The target is an ATP/GTP-binding protein from the leotiomyceta fungi, possibly a single domain of it.

Target sequence: MAAPEQQPSKPVIPDVLVPLLQRTEADPRPIVVMTCGIAGAGKSTLAKAIAASPHNFTRLSIDNILFSRHGLYGTDYPPSLLATYQDEADSIFHSETKSQLLEKINLVLDRAFYAKADRDEYRSLAEQAGARVVLVFLEASRDVLWRRIQQRKAAGRDADSALEIPEELLDSYLAGFERPVGEGEVVLQVA

The site is mostly helical, spanning target Pro79 to Asp90, Tyr114 to Glu121 and Leu163 to Gly176, along with Tyr73 and Arg111. The binder is a nanobody, numbered sequentially rather than by an antibody scheme.

Starting design: EVQLLESGGGEVQPGGSLRLSCAASGFTLKNFGMSWYRQAPGKQREWVSVIDVLDITNYAESVKGRFTISRDNAKNTLYLQMSSLRAEDTAVYYCAKGRGPLSGVSEKRYSYWGQGTLVTVKP

This is the structural model for those sequences.
């Protein structure tokens, strides 16, 4: 029996999500996946896996919009400009979401969706455009999030890790995060 | 319940100084981005300054160098130190709580607002 060859690393879509990502004859509506979670929870990894799947999802990432326009926080622009650039990225993300919804395609909206008001706004946008929303909450302990943030930093900065996240900022995210409750969320536990 | 209470407004001569306070309750101020806005009579409300949880600040160009945003986390209070005041600074000043630790400039990034405090700079 031959030993298996080393396999390339591949993102995996959790089984609980797979049936939710399919348009069917019974429900042919376009599907909008909304990722939700704190930095380090794996939102971009999941969103990329969904976009690479045979379900024809287009990924829209708010972090990629900011990075592609302005680069790395602290390196390519001073920290004092982050608020302005986040506002710009949010505006572009909103406009692009509306534009993509007109195409009646499957979308994965890759952002934290930290506040319930933001989730409500985008759910409304999607449903008014005739789409079905799948809200995915990636839940992780503080220790898991911190470890993963540090691992991403050590691997080099890119669109998904452009903002440096000190421990104090992570703690503030945890303290202020508006966890989905009764929003129809699919909760994924992250190790 | 989240509440923001501004104080410290009043009348001042051109070139004068005032310090505005915003007492926060119902949340821990240090965990959120916070901003000051102002609205002059007959004008749209405009952003003045922001501070995030890492104490990174930014200012509208019209106030840069004259206004300083700060906070006292022990008192759960946000401040705006205003100096070199001009007639065009006359406005109602509002304190705003961000939806997260890193807030933007747009009003929609802010979930709660105070009732405001009036600053009048005499012509």
């Amino acid at each position: 029996m031959a030993a298996p060859e080393q396999q390339p690393s591949k993102p995996v879509i959790p089984d609980v999500l797979v049936p939710l990502l399919q348009r069917t004859e019974a429900d042919p509506r376009p599907i909008v996946v909304m990722t939700c979670g704190i930095a380090g929870a794996g939102k971009s990894t999941l969103a990329k896996a969904i976009a690479a799947s045979p379900h024809n999802f287009t990924r829209l990432s708010i972090d990629n919009i900011l990075f592609s326009r302005h680069g790395l926080y602290g390196t390519d622009y001073p920290p004092s400009l982050l608020a302005t650039y986040q506002d710009e990225a949010d505006s572009i993300f909103h406009s692009e979401t509306k534009s993509q919804l007109l195409e009646k395609i499957n979308l994965v909206l890759d952002r934290a969706f930290y506040a319930k008001a933001d989730r409500d706004e985008y759910r409304s946008l999607a449903e008014q455009a005739g789409a079905r929303v799948v809200l995915v909450f990636l839940e992780a302990s503080r220790d898991v999030l911190w470890r993963r943030i540090q691992q991403r930093k050590a691997a080099g900065r890119d669109a998904d890790s452009a903002l440096e996240i000190p421990e104090e900022l992570l703690d503030s995210y945890l303290a202020g995060f508006e966890r989905p409750v009764g929003e129809g969320e699919v909760v994924l536990q992250v190790a | 319940e989240v509440q923001l209470l501004e104080s410290g407004g009043g009348e001042v001569q051109p070139g004068g100084s005032l310090r505005l306070s915003c007492a926060a309750s119902g949340f821990t101020l240090k965990n959120f981005g916070m901003s000051w806005y102002r609205q002059a009579p007959g004008k749209q409300r405009e952003w003045v300054s922001v501070i995030d949880v890492l104490d990174i600040t930014n200012y509208a160009e019209s106030v840069k160098g004259r206004f300083t945003i700060s906070r006292d986390n022990a008192k759960n209070t946000l401040y705006l130190q205003m100096s070199s005041l001009r007639a065009e600074d006359t406005a109602v000043y509002y304190c705003a709580k961000g939806r997260g630790p890193l807030s933007g400039v747009s009003e929609k990034r802010y979930s709660y607002w105070g009732q405001g405090t009036l600053v009048t700079v005499k012509p």

All structures and binding outcomes here are computed predictions; none has been measured.

Trial 1, S106N in CDR3, is inferior by the score to the starting design, which remains the working design. Serine and asparagine both hydrogen bond through their backbone to target Asp87, so the local contact does not explain the drop. Farther off, binder Asn31 loses its hydrogen bond to target Ser172, and binder Leu54 leaves target Pro166.

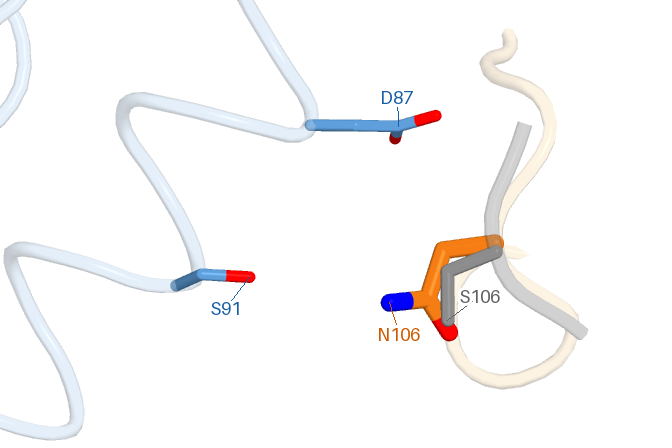
S106N beside target Asp87 and Ser91, with the old side chain gray, the new one orange and target residues blue. Each close-up shows one of several predicted models, with close polar atoms joined by dashes; the text counts only contacts that most of the models share.

Trial 2, P101Y in CDR3, is predicted to bind far more weakly and is dropped. The proline nestles among target Tyr114, Leu169, Ser172 and Tyr173. With tyrosine, the complex cannot be modelled reliably, possibly because the large ring does not fit there.

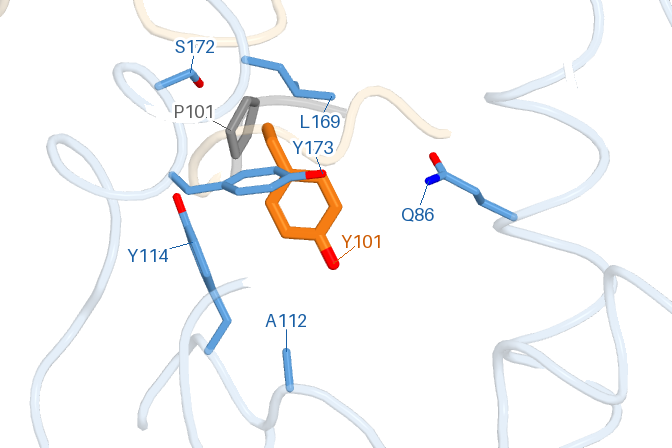
P101Y among target Tyr114, Leu169, Ser172 and Tyr173.

Trial 3, L54V/I56R in CDR2, is expected to hurt badly and is discarded. Binder Leu54 rests on target Pro166, and binder Ile56 on target Pro79 and Ser80, whereas the variant has no dependable placement. Shortening one hydrophobic side chain and charging the other may spoil this packing, but their effects cannot be separated.

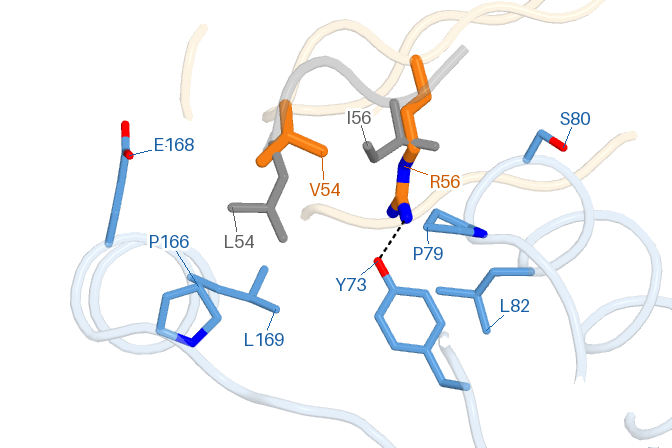
L54V/I56R near target Pro79, Ser80, Pro166 and Glu168.

Trial 4, N31D/K108R, is predicted to bind more tightly and becomes the working design. In CDR1, Asp31 preserves the hydrogen bond to target Ser172 and the packing against Ser172 and Ala175. In CDR3, Arg108 keeps the salt bridge to target Asp90, adds one to Glu121 and touches His94. Binder Arg99 also gains a bridge to target Glu121, while some packing on target Ser80 and Leu82 goes. This trial alone cannot credit either mutation.

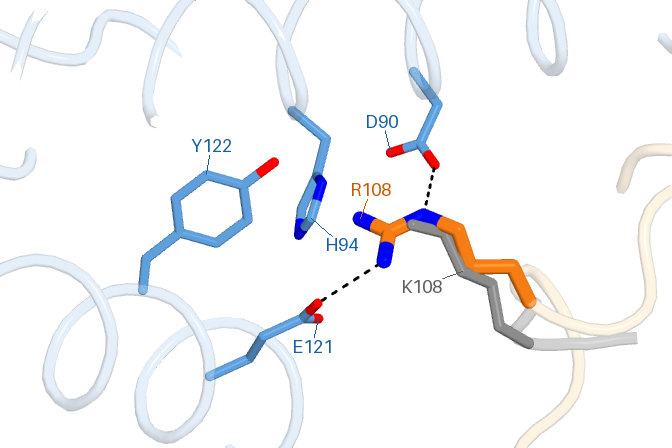
K108R with target Asp90, His94, Glu121 and Tyr122.

Trial 5, L54K in CDR2, is far inferior by the score, so leucine stays. Leucine lies against target Pro166 and Glu168, while lysine finds no lasting partner despite the nearby acid. Binder Asp31 and Ile56 also lose target Ser172 and Pro79, respectively. New contacts elsewhere, including a salt bridge from binder Lys97 to target Glu178, apparently cannot compensate.

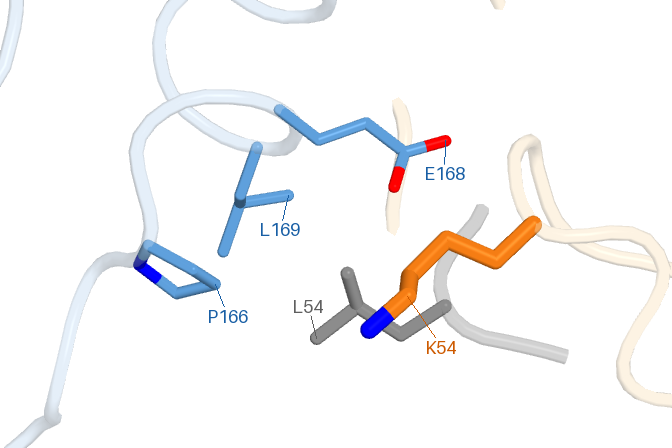
L54K beside target Pro166, Glu168 and Leu169.

In trial 6, P101L is expected to hurt severely and is set aside. The proline's contacts around target Tyr114 and Tyr173 again give way to an uncertain complex. Since leucine and tyrosine both fare poorly, hydrophobicity seems insufficient: proline's compact shape or backbone restraint probably matters.

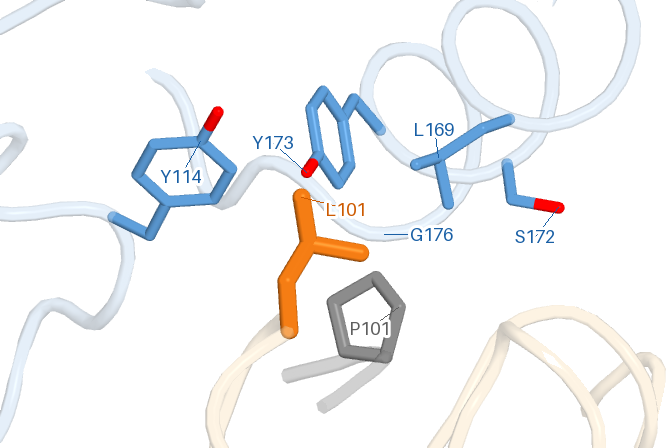
P101L among target Tyr114, Leu169, Ser172 and Tyr173.

Trial 7, G100S in CDR3, is superior by the score and is carried forward. Glycine only grazes target Tyr114, whereas serine packs against it. Binder Ile56 and Asn58 gain packing on target Ser80, and binder Val105 on target Ala83, although a hydrogen bond and a salt bridge to target Asp87 and a contact with Ala175 disappear. A small side chain may fill a gap and steady the loop.

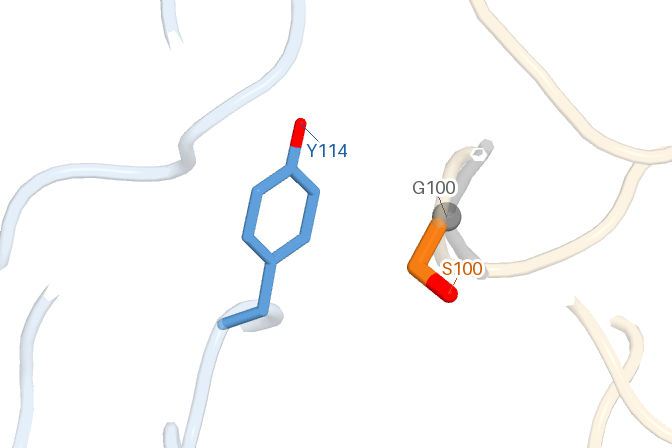
G100S next to target Tyr114.

Trial 8, G104D in CDR3, leaves predicted binding about the same and is not kept. Glycine makes only glancing contact with target Ala83 and Asp87. Aspartate puts a negative charge near that same Asp87, at little apparent cost.

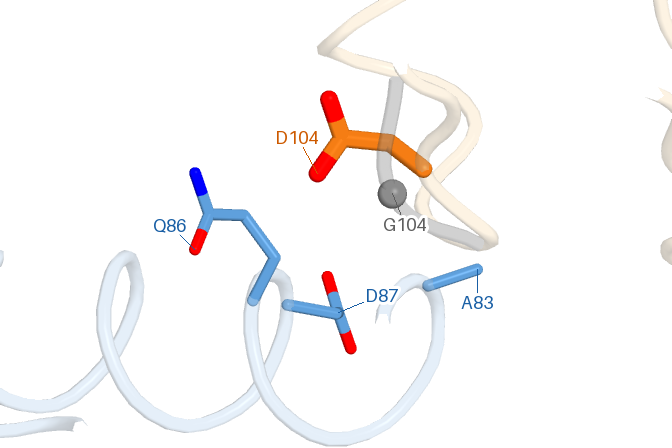
G104D near target Ala83, Gln86 and Asp87.

Trial 9, T57S in CDR2, is level by the score, and threonine stays. Both residues merely brush target Ser80, so threonine's extra methyl group seems to contribute little.

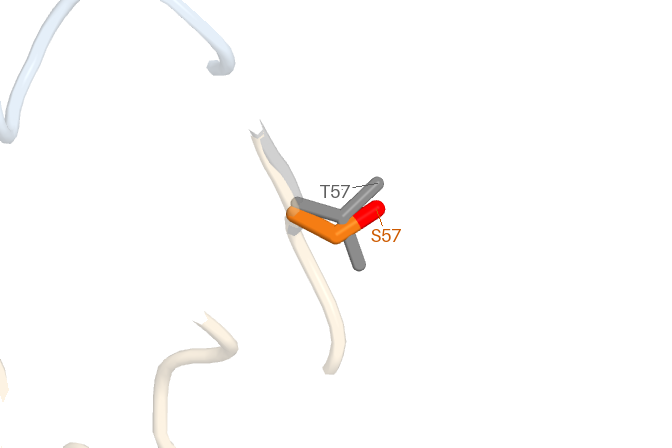
T57S, with no target residue close enough to draw.

In trial 10, L102Y in CDR3 is predicted to bind much more weakly and is rejected. Leucine contacts target Leu163 and Leu169. Tyrosine keeps the first, loses the second, and reaches target Gln86 and Tyr173, hydrogen bonding to the latter. Meanwhile, binder Val53, Asn58 and Val105 lose packing, suggesting that the bulkier ring makes its contacts at the expense of the surrounding fit.

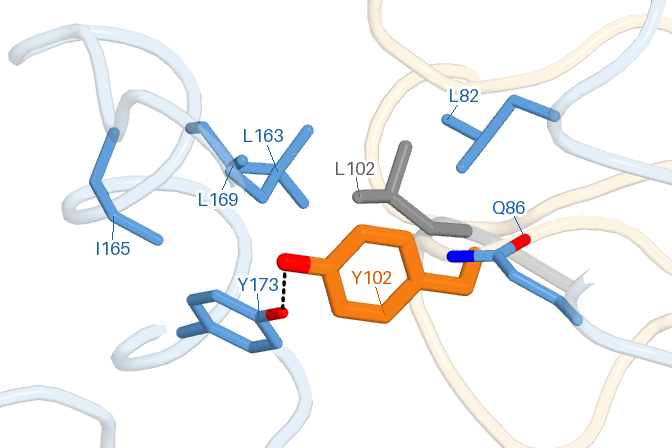
L102Y among target Gln86, Leu163, Leu169 and Tyr173.

Trial 11, R99K in CDR3, is expected to make little difference, so arginine remains. Lysine reproduces the packing on target Ala115 and Asp118 and the salt bridge to Asp118, as suits another long, positive side chain.

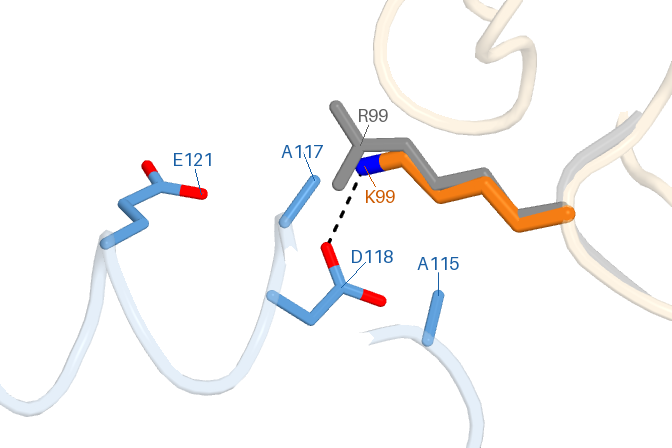
R99K beside target Ala115, Asp118 and Glu121.

Trial 12, R99W, is comparable by the score and is not adopted. Tryptophan gives up the salt bridge but covers target Ala115, Ala117 and Asp118. Charge therefore seems dispensable here, provided the side chain supplies packing.

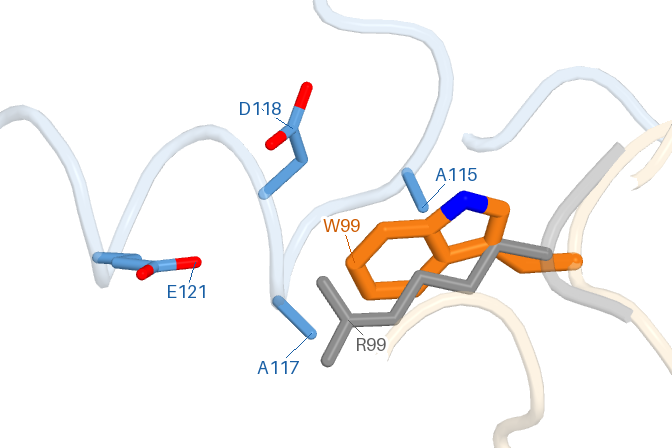
R99W beside target Ala115, Ala117 and Asp118.

Trial 13, D31Y in CDR1, is expected to hurt, and aspartate is retained. Tyrosine trades the hydrogen bond to target Ser172 for one from its backbone to target Tyr114, and spreads across Ser172, Ala175 and Gly176. Binder Phe32 changes partners, and binder Leu54 and Ile56 come off target Pro166 and Pro79. The ring may shift how the nanobody sits.

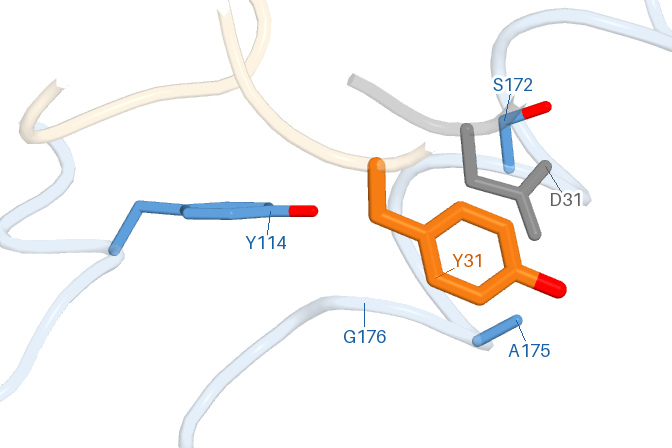
D31Y with target Tyr114, Ser172, Ala175 and Gly176.

Trial 14, the reversion R108K, leaves predicted binding essentially unchanged, and the working design keeps arginine. Lysine still bridges to target Asp90 but no longer reaches Glu121 or His94. Those extra contacts appear optional, which points to N31D as the likelier source of the gain in trial 4, although the background now includes G100S.

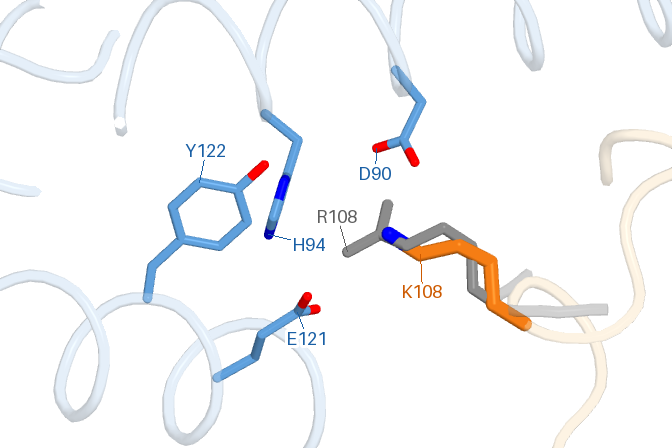
R108K with target Asp90, His94, Glu121 and Tyr122.

Trial 15, D31R, is far inferior by the score and is dropped. Arginine touches target Ala175 but loses both the hydrogen bond and the packing at target Ser172, and several CDR2 contacts vanish. Together with the tyrosine result, this suggests that the position suits a short side chain able to bond to that serine.

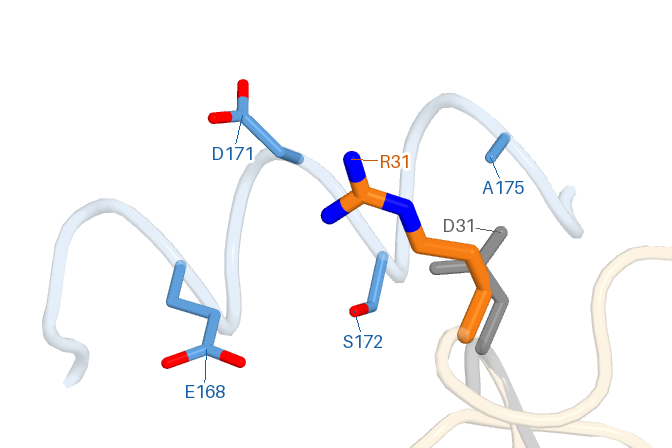
D31R near target Glu168, Asp171, Ser172 and Ala175.

In trial 16, D52L in CDR2 is predicted to bind more tightly and joins the working design. Aspartate has no consistent target partner, while leucine settles against target Leu82 and Ala83. Binder Val53 gains target Leu169, binder Ile56 exchanges target Ser80 for Tyr73, and binder Val105 leaves target Thr84. Covering a nonpolar patch with a hydrophobic side chain in place of a charge plausibly explains the gain.

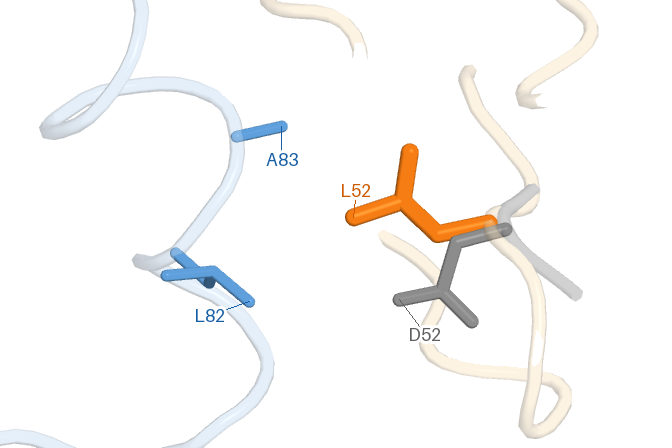
D52L beside target Leu82 and Ala83.

Trial 17, N58D in CDR2, is about equal by the score, so asparagine stays. Aspartate still touches target Ser80 but loses the hydrogen bond to its backbone, which implies that this bond adds little.

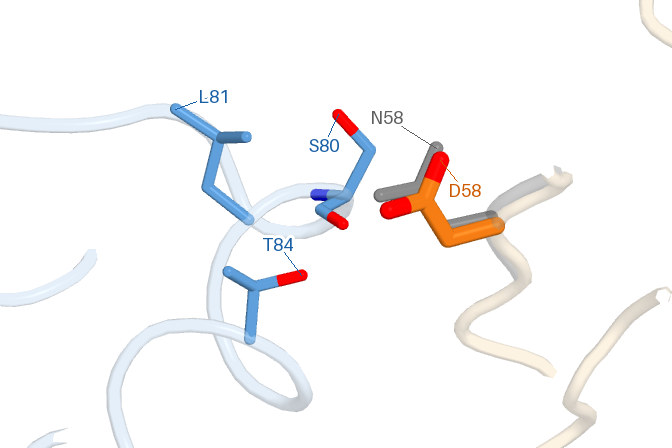
N58D near target Ser80, Leu81 and Thr84.

The best design overall is that of trial 16, carrying N31D/D52L/G100S/K108R. It is far superior to the start by the score, and its interface is predicted with confidence.

Final design: EVQLLESGGGEVQPGGSLRLSCAASGFTLKDFGMSWYRQAPGKQREWVSVILVLDITNYAESVKGRFTISRDNAKNTLYLQMSSLRAEDTAVYYCAKGRSPLSGVSERRYSYWGQGTLVTVKP

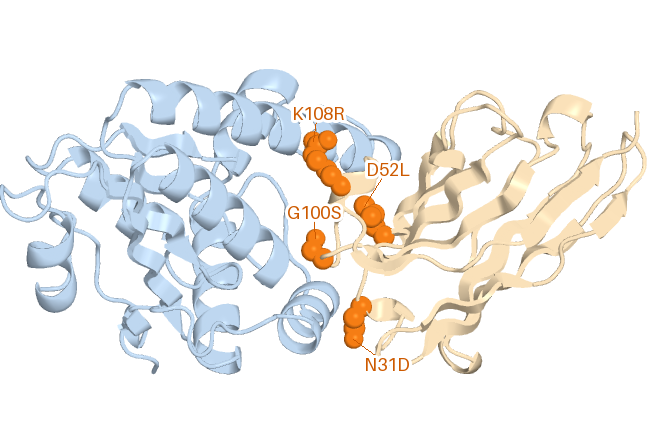
The final complex, with the target pale blue, the binder pale orange and the side chains of N31D/D52L/G100S/K108R as orange spheres.

Against this target, the predictions favor closely fitted nonpolar packing. In CDR3, that means Pro101 against target Tyr114, Ser172 and Tyr173, and Leu102 against target Leu82 and Leu169, supported by a small Ser100 on target Tyr114. In CDR2, they favor aliphatic side chains: Leu52 on target Leu82 and Ala83, Leu54 on target Pro166 and Glu168, and perhaps Ile56, which is never tested alone, on target Tyr73 and Pro79. Binder position 31 does best with a short hydrogen-bonding partner for target Ser172, probably aspartate.

The acidic surface around target Asp90, Asp118 and Glu121 is more accommodating. Binder position 108 accepts lysine or arginine, and position 99 accepts either of these or tryptophan. Binder positions 57, 58 and 104 tolerate the one mutation tried at each. The predictions argue against larger residues at binder positions 31, 101 and 102, lysine at 54 and asparagine at 106, even where a substitution brings a new hydrogen bond or salt bridge.